# Shaping a nanobody against a Flavobacteriaceae methyltransferase

The starting design is a 113-residue nanobody that sits against strands and neighbouring loops of its target, a methyltransferase family protein from Flavobacteriaceae. All structures and binding outcomes here are computed, not measured.

Target: MTDFSKRSRQAEAMDDPGLGVQELDRVFKDLNRTNVLLAGQRITLSAVSKLLKPGYEVKYHIADMGCGDGDMLRRLAKHCRKRGIGVTLTGIDNSDAALEIARRKSKTYPEITFFKGDLLQLETFSCDILLCTLTLHHFPDDKISRILDNFSRSARQAIIIQELQRNRVAYYLFKLFSLIFIKTKIAKEDGLISIRSGFREKELEHFADQLSEWQHTIRWQWLFRYLWVIQAKAPRIYD

Starting design: DVQLQASGGGSVQAGGSLRLSCVASQNGFLKYLSGWYRQVPGSQRERVALILNGFPSYAGSVEGRFTISRDNAKNSIYLQMNNLKPEDSAVYYCRAWHPESYWGQGTQVTVSS

This is the structural model for those sequences.
């Protein structure tokens, strides 16, 4: 019987540096389809949209930490184009293969630029809104605290985190879902690993307490996800 | 207000090298996104290279030939352009966000065959 009392530290197969670009692209296709069917990107997009003012006089820098093949950034770019919102979009990922795919898929999006970066070694930078979707669960708790501290010194307005709930029901529902809708073995197995590496609400609240100078909203979302919005109490300006 | 001063342009034969420099008037720029764009008359400005706090990103047409770098002590970014081709001829602009976007004045690069 699978143990859900603590976060799993089992490695995901998609993180194997030996995985070729073509196979990783198939895995991303499965993941992106899964997120569409489960409305995952819509949750983050909606949260970001609430922070953006229409008009090209206000321009936002939005960074996506752990951007994968850039799907979230492309969706955000389309959304901002429709609404006349000026954005500069940056994606950061540690996988050379993922970034190759992201750059290829994003050729028609001049507002998006991709950078290789390791979240554990990343120096602070400046952006208005920082996104981190389905990425933190790859790290142990002590590393997550360090990453969040870096995020808090980098984002001016908000940090938006979407993560998986560690939940037995979610695990077995995903297992059934994957039999029907997921084509790659890697995406099936890694999806189960990700849920076991996911979070409970009290764990996220504990991390939030480490950033007590920020305002935190942690909400359970339909289909066993958490949306964690971290907002500055006053706009921050870097020197 | 932030002022960006670009320099280092000039004329060079194909295969040659040039180094562009851009100095920002305010400290603290090194935490922000910055880099280089170029423009051929009648076209939109196109991205050449950007740097985010030490991490570079390049347009495909210049990767392997151009190198962007940053010097914190001089509050400057640089573009080392090697193996220049006639299609690299353009006005080059530096750009930085603090947090709004600022443009430097252009510097002409001309590559003759």
């Amino acid at each position: 019987m699978t143990d859900f009392s603590k976060r799993s530290r089992q490695a995901e197969a998609m993180d194997d540096p030996g995985l070729g670009v073509q196979e990783l692209d198939r895995v991303f296709k499965d993941l992106n389809r899964t997120n569409v069917l489960l409305a995952g990107q819509r949750i983050t997009l909606s949260a970001v949209s609430k922070l953006l003012k229409p008009g090209y006089e206000v321009k936002y820098h939005i960074a996506d930490m752990g951007c994968g093949d850039g799907d979230m950034l492309r969706r955000l770019a389309k959304h901002c184009r429709k609404r006349g919102i000026g954005v500069t979009l940056t994606g950061i990922d540690n996988s050379d293969a993922a970034l190759e795919i992201a750059r290829r898929k994003s050729k028609t999006y001049p507002e998006i630029t991709f950078f290789k970066g390791d979240l554990l070694q990343l120096e602070t930078f400046s952006c208005d809104i920082l996104l981190c979707t389905l990425t933190l669960h790859h790290f142990p708790d002590d590393k997550i605290s360090r990453i969040l501290d870096n995020f808090s010194r980098s984002a001016r307005q908000a940090i938006i985190i979407q993560e998986l709930q560690r939940n037995r029901v979610a695990y077995y529902l995903f297992k059934l879902f994957s039999l029907i809708f997921i084509k790659t073995k890697i995406a099936k197995e890694d999806g189960l690993i990700s849920i076991r590496s996911g979070f409970r609400e009290k764990e996220l609240e504990h991390f939030a307490d480490q950033l007590s100078e920020w305002q935190h909203t942690i909400r359970w979302q339909w289909l066993f996800r958490y949306l964690w919005v971290i907002q500055a109490k006053a706009p921050r300006i870097y020197d | 207000d932030v002022q960006l001063q670009a320099s280092g342009g000039g004329s060079v034969q194909a295969g040659g090298s040039l180094r562009l420099s851009c100095v920002a008037s305010q400290n603290g720029f090194l935490k922000y996104l910055s880099g280089w764009y170029r423009q051929v008359p009648g076209s939109q400005r196109e991205r050449v290279a950007l740097i985010l706090n030490g991490f570079p990103s390049y347009a495909g047409s210049v990767e392997g030939r151009f190198t962007i770098s940053r010097d914190n002590a001089k509050n400057s970014i640089y573009l080392q352009m090697n193996n220049l081709k006639p299609e690299d001829s353009a006005v080059y602009y530096c750009r930085a966000w603090h947090p709004e976007s600022y443009w430097g004045q252009g510097t002409q690069v001309t590559v003759s065959s």

Numbering is sequential along each chain, not by an antibody scheme. Binder Leu33 in CDR1 and Leu50, Leu52, Phe55 and Ser57 in CDR2 gather around target Phe115. Framework Arg47 hydrogen-bonds to target Thr113 and the Ile112 backbone, while CDR3 reaches target Thr88 and Arg156.

## 1. L50G+F55N

Q: Binder Leu50 rests on target Thr113 and Phe115, and binder Phe55 on target Phe115 and Leu122. What does L50G+F55N do?

A: Predicted affinity falls sharply, and no reliable pose emerges. Removing two hydrophobic side chains probably uncovers target Phe115.

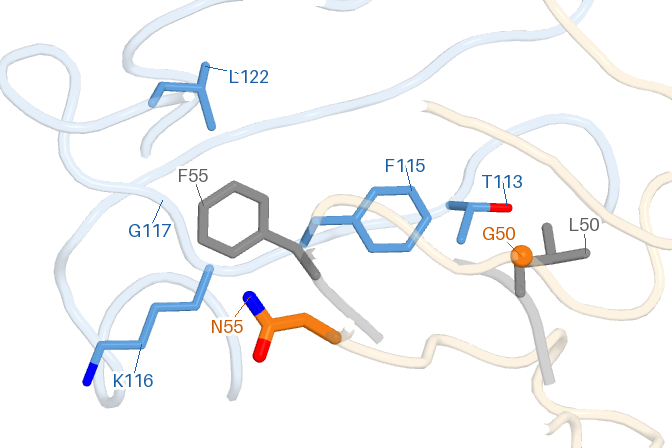
L50G and F55N near target Thr113, Phe115 and Leu122, with old side chains gray, new ones orange and target residues blue. Dashes in these pictures mark polar contacts in a single prediction; the discussion ignores those that don't recur across predictions.

## 2. Y32D+P99R+S101D

Q: Binder Tyr32 touches target Ser126 and Tyr238. In CDR3, Pro99 meets target Arg156 and Ser101 has no lasting partner. How does Y32D+P99R+S101D fare?

A: Predicted binding is improved, making this the best design so far. Asp32 hydrogen-bonds to the target Ser126 backbone, Arg99 bonds to the target Tyr238 backbone, and Asp101 forms a salt bridge with target Lys59. Together these may outweigh repulsion between Arg99 and target Arg156.

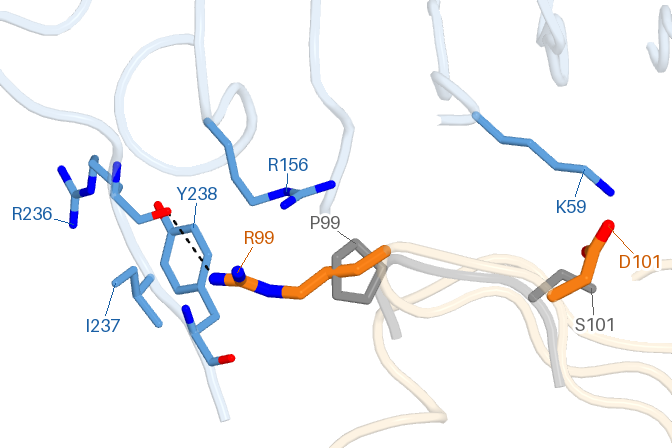
P99R and S101D with target Lys59, Arg156 and Tyr238.

## 3. P56L+H98R

Q: Binder Pro56 only grazes target Phe115, and binder His98 brushes target Tyr238 and Asp239. What follows from P56L+H98R?

A: Predicted affinity is lower. Arg98 lies against target Asp239, Leu56 still makes little contact, and the hydrogen bonds of binder Asp32 and Asn53 rearrange. Losing proline's rigidity may disturb CDR2, though the two effects are not separated.

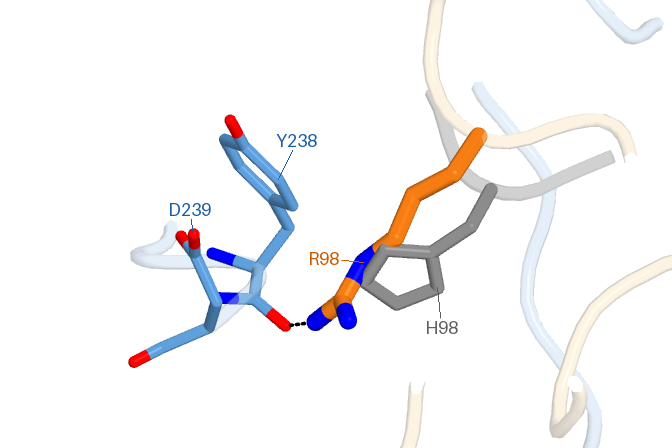
H98R beside target Tyr238 and Asp239.

## 4. L52N+S57V

Q: Binder Leu52 nestles among target Ile92, Phe115 and Phe125, while binder Ser57 hydrogen-bonds to the target Phe114 backbone. What about L52N+S57V?

A: The pair is expected to reduce affinity greatly, and the binder cannot be placed with confidence. Asparagine brings a polar amide to a hydrophobic patch and valine lacks serine's hydroxyl, so either could be responsible.

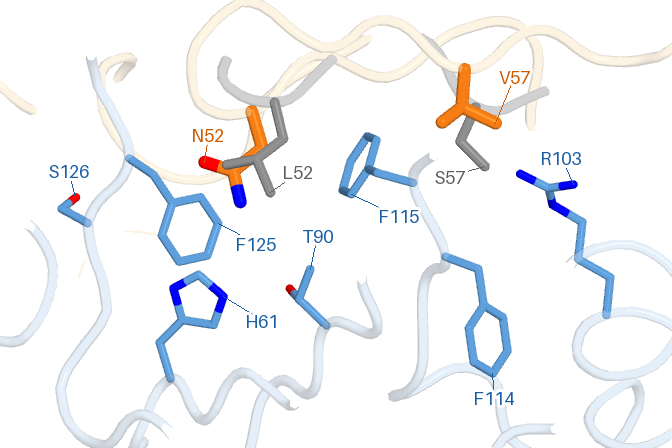
L52N and S57V with target Phe114, Phe115 and Phe125.

## 5. L50H+S57R+R95Y

Q: Binder Leu50 and Ser57 both touch target Phe115, and CDR3's Arg95 hydrogen-bonds to target Thr88. How does L50H+S57R+R95Y compare?

A: Predicted binding is strongly reduced, and the pose is uncertain. Bulkier polar groups may fit poorly around target Phe115, but no single mutation can be blamed.

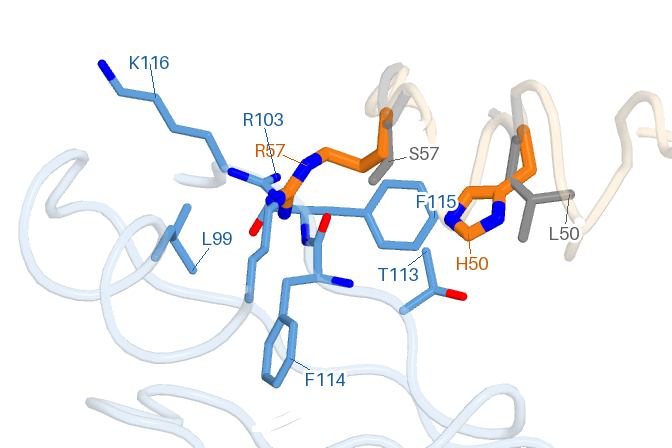
L50H and S57R laid onto the earlier design's pose, near target Thr113, Phe114 and Phe115.

## 6. F55L

Q: In the best design so far, binder Phe55 leans on target Lys116. What does F55L change?

A: Predicted affinity rises substantially, and the mutation is kept. Leu55 settles on target Phe115 and Leu122, binder Leu33 reaches target Thr90, and binder Asn53 bonds to the target Thr124 backbone, although Arg95 loses its bond to target Thr88. The smaller, branched side chain seems to fit this hydrophobic spot better than a ring.

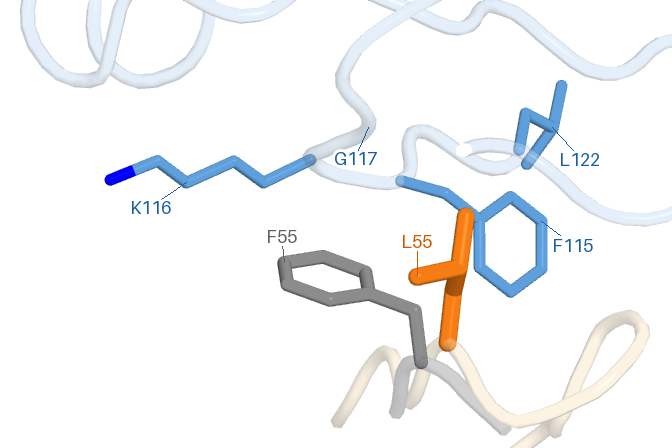
F55L with target Phe115, Lys116 and Leu122.

## 7. D32Y+L55Y

Q: Binder Asp32 contacts target Ser126, and binder Leu55 covers target Phe115 and Leu122. What happens with D32Y+L55Y?

A: Predicted affinity is much lower. Tyr32 adds contacts with target Phe125 and the Asp239 backbone, but Tyr55 loses target Phe115. A ring at position 55 is a plausible cause, though Tyr32 may contribute.

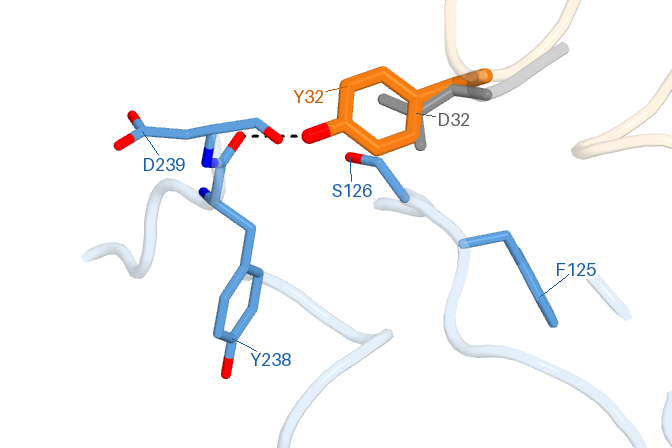
D32Y near target Phe125, Ser126 and Asp239.

## 8. D32A+L33E+N53L

Q: Binder Asp32 touches target Ser126, Leu33 lies on target Thr90 and Phe115, and Asn53 bonds to the target Thr124 backbone. What does D32A+L33E+N53L do?

A: Predicted binding is greatly reduced, with no dependable pose. Burying a charge beside target Phe115 and removing the hydrogen-bonding amide of Asn53 are both likely costs.

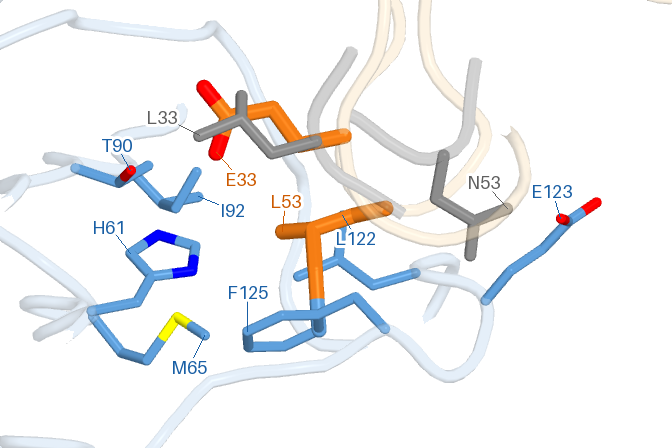
L33E and N53L with target Thr90, Glu123 and Phe125.

## 9. K31N+L55F

Q: Binder Lys31 just skims target Thr124, while Leu55 sits on target Phe115 and Leu122. How does K31N+L55F fare?

A: Predicted affinity falls steeply. Asn31 finds no regular partner, and Phe55 keeps target Phe115 but misses Leu122. Since this undoes variant 6, position 55 is the likelier cause.

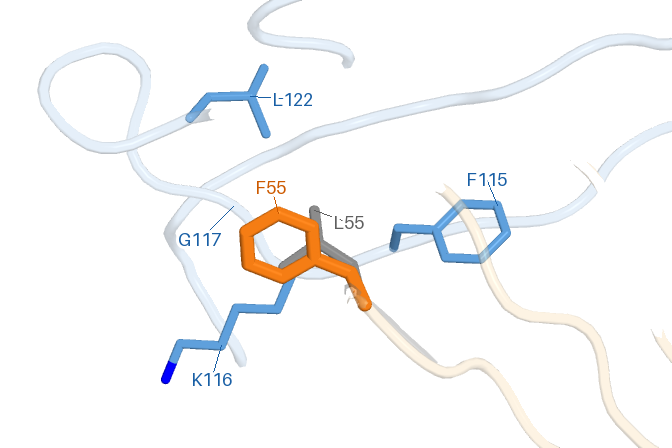
L55F beside target Phe115 and Leu122.

## 10. S57D

Q: Binder Ser57 hydrogen-bonds to a target strand's backbone at Phe114. What is the effect of S57D?

A: It is expected to reduce affinity. Asp57 gains a salt bridge with target Arg103 and still touches Phe115, but the backbone bond disappears. That bond appears to be worth more than the new charge pair.

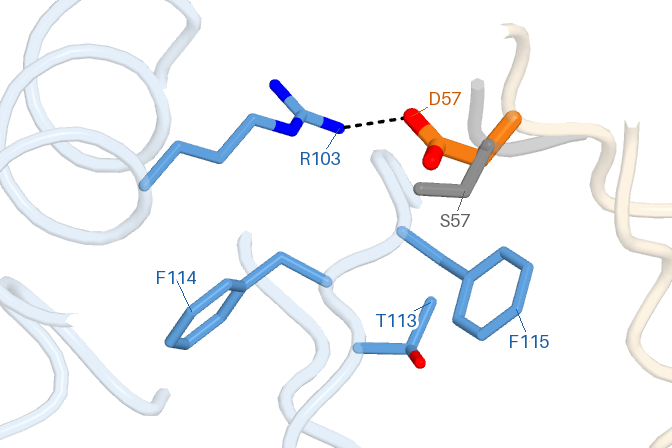
S57D with target Arg103, Phe114 and Phe115.

## 11. L33Y

Q: Binder Leu33 spans target Thr90 and Phe115. What comes of L33Y?

A: Predicted affinity is far lower. Tyr33 lies against target His61 and Thr88 instead, and binder Trp97 shifts from target Lys59 and Tyr60 to Ser126 and Cys127. The ring is probably too large for leucine's place.

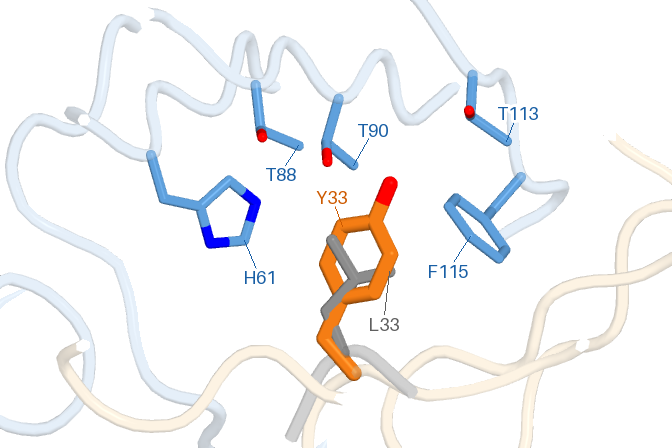
L33Y among target His61, Thr88, Thr90 and Phe115.

## 12. L55K+S57G+R99Y

Q: Binder Leu55 and Ser57 contact target Phe115, and binder Arg99 sits near the like-charged target Arg156. What about L55K+S57G+R99Y?

A: Predicted binding is severely reduced, and no convincing pose is found. Any relief of repulsion is probably outweighed by placing a charge at position 55 and losing the hydroxyl at 57.

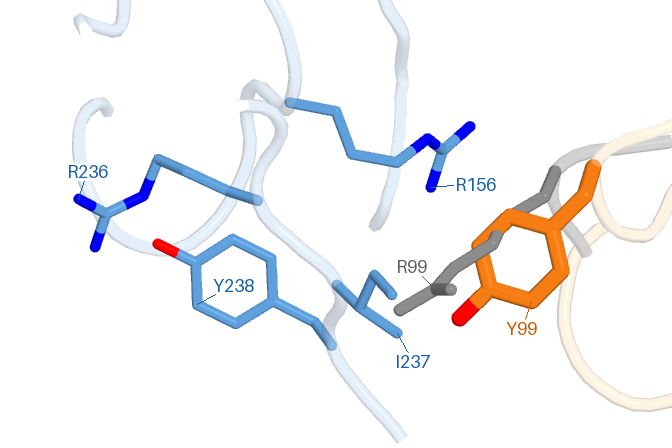
R99Y near target Arg156, Ile237 and Tyr238.

## 13. L50F

Q: Binder Leu50 lies across target Thr113 and Phe115. How does L50F compare?

A: Predicted affinity falls sharply. Phe50 instead touches target Ala13, outside the usual site, and binder Asp32, Leu33 and Trp97 lose contacts. This suggests that the extra bulk forces a different pose.

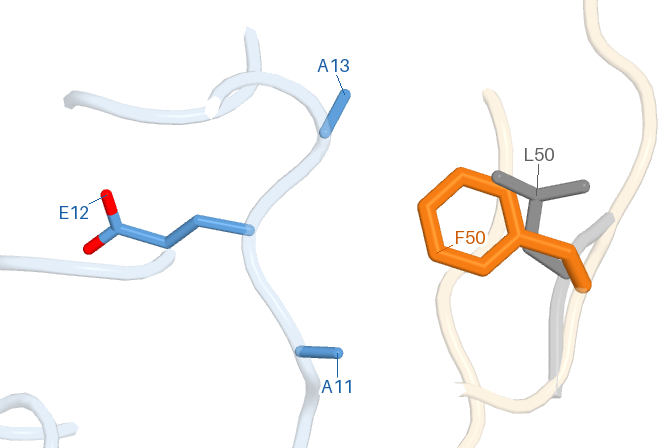
L50F near target Ala11, Glu12 and Ala13, with the old binder laid onto the new pose.

## 14. G54R+W97F

Q: Gly54 in CDR2 has no consistent contact, and Trp97 in CDR3 rests on target Lys59, Tyr60 and His61. What does G54R+W97F do?

A: Predicted affinity is higher, and both mutations are carried forward. Arg54 forms a salt bridge with target Glu123, while Phe97 keeps tryptophan's partners. Either the charge pair or the smaller ring could explain the gain.

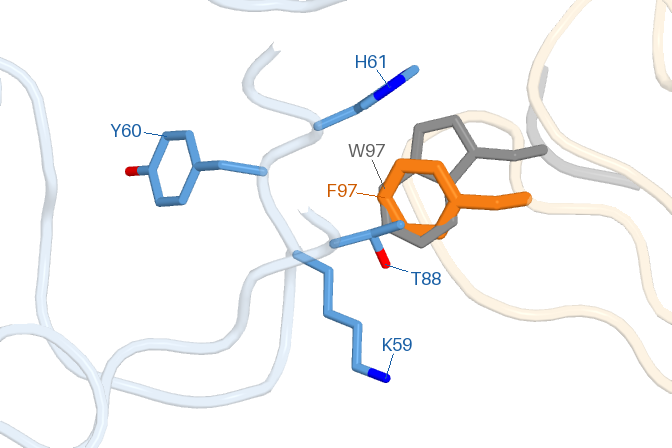
W97F with target Lys59, Tyr60 and His61.

## 15. L52Q

Q: Binder Leu52 touches target Phe115 and Phe125. What follows from L52Q?

A: The mutation is expected to reduce affinity greatly. Gln52 still meets both rings and adds a hydrogen bond to target Thr90, which probably cannot repay the cost of burying a polar amide.

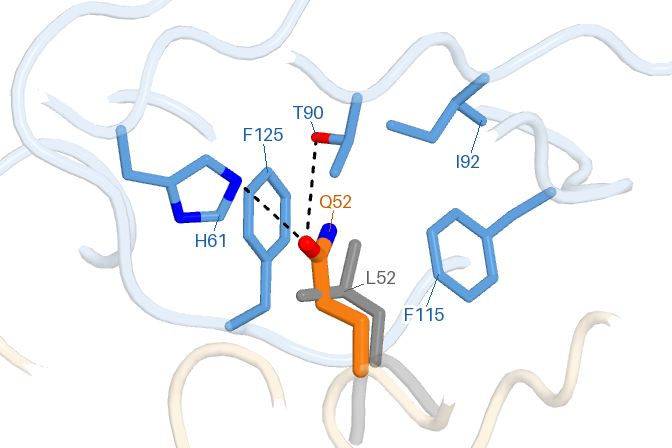
L52Q among target Thr90, Phe115 and Phe125.

## 16. R54I

Q: Binder Arg54 lies against target Glu123 and pairs with its charge. What happens with R54I?

A: Predicted binding is essentially unchanged, so Arg54 stays. Ile54 touches target Glu123 without a salt bridge. The bridge therefore seems dispensable, hinting that side-chain contact here or W97F accounts for variant 14.

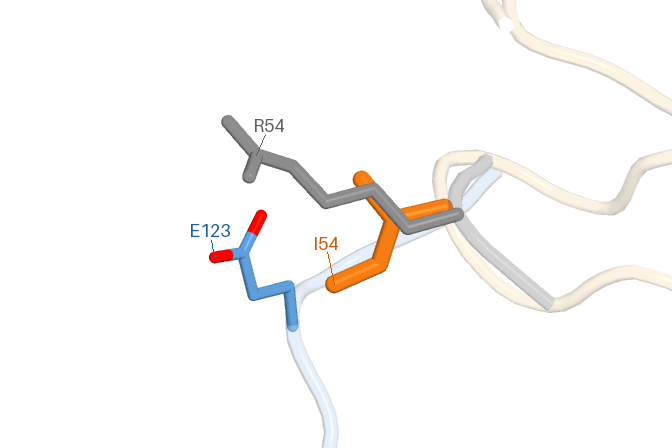
R54I beside target Glu123.

## 17. H98R

Q: Binder His98 now has no stable target partner. How does H98R fare alone?

A: It is expected to enhance affinity and is kept. Arg98 rests on target Tyr238, and binder Arg99 gains contact with target Val58 and a backbone hydrogen bond to Tyr238, while Phe97 leaves target Lys59 and His61. CDR3 seems to settle more favorably. The loss in variant 3 may thus reflect P56L or the different surrounding sequence.

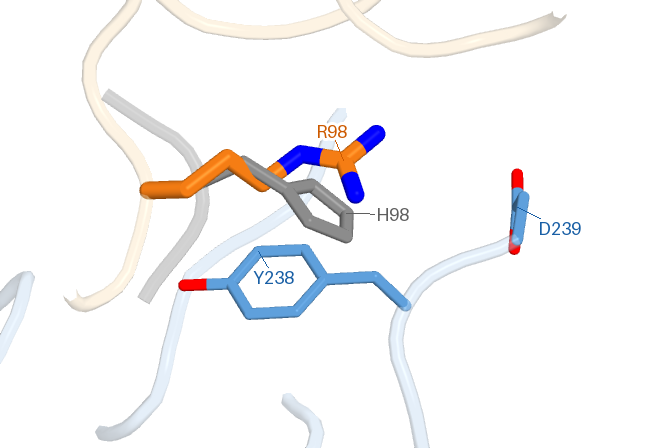
H98R with target Tyr238 and Asp239.

## What this target wants

Variant 17 is the best overall, carrying Y32D+G54R+F55L+W97F+H98R+P99R+S101D. Its predicted affinity is far higher than the starting design's, and its interface is modelled with confidence.

Final design: DVQLQASGGGSVQAGGSLRLSCVASQNGFLKDLSGWYRQVPGSQRERVALILNRLPSYAGSVEGRFTISRDNAKNSIYLQMNNLKPEDSAVYYCRAFRREDYWGQGTQVTVSS

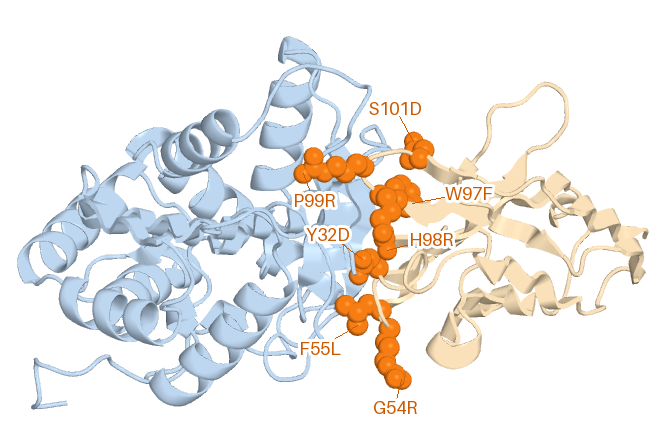
The final complex, with the target pale blue, the binder pale orange and side chains that differ from the start as orange spheres.

The predictions favor leucines at binder positions 33, 50, 52 and 55, covering target Phe115 and its neighbours Leu122 and Phe125. Size appears to matter alongside hydrophobicity: aromatic rings at 33, 50 or 55 lower predicted affinity, as does a polar amide at 52.

Around this core, they favor Ser57 bonding to the target backbone. Binder Arg47 and Asn53 make similar bonds, and Asp32 bonds to target Ser126, though none of these three is tested alone. Position 54 accepts arginine or isoleucine.

In CDR3, the favored design places Arg98 against target Tyr238, with Arg99 and Asp101 forming salt bridges to target Asp128 and Lys59, respectively. Only Arg98 has its predicted benefit isolated. Overall, the predictions favor keeping charges at the rim and avoiding any trade of the leucine core or Ser57's backbone bond for a new polar contact.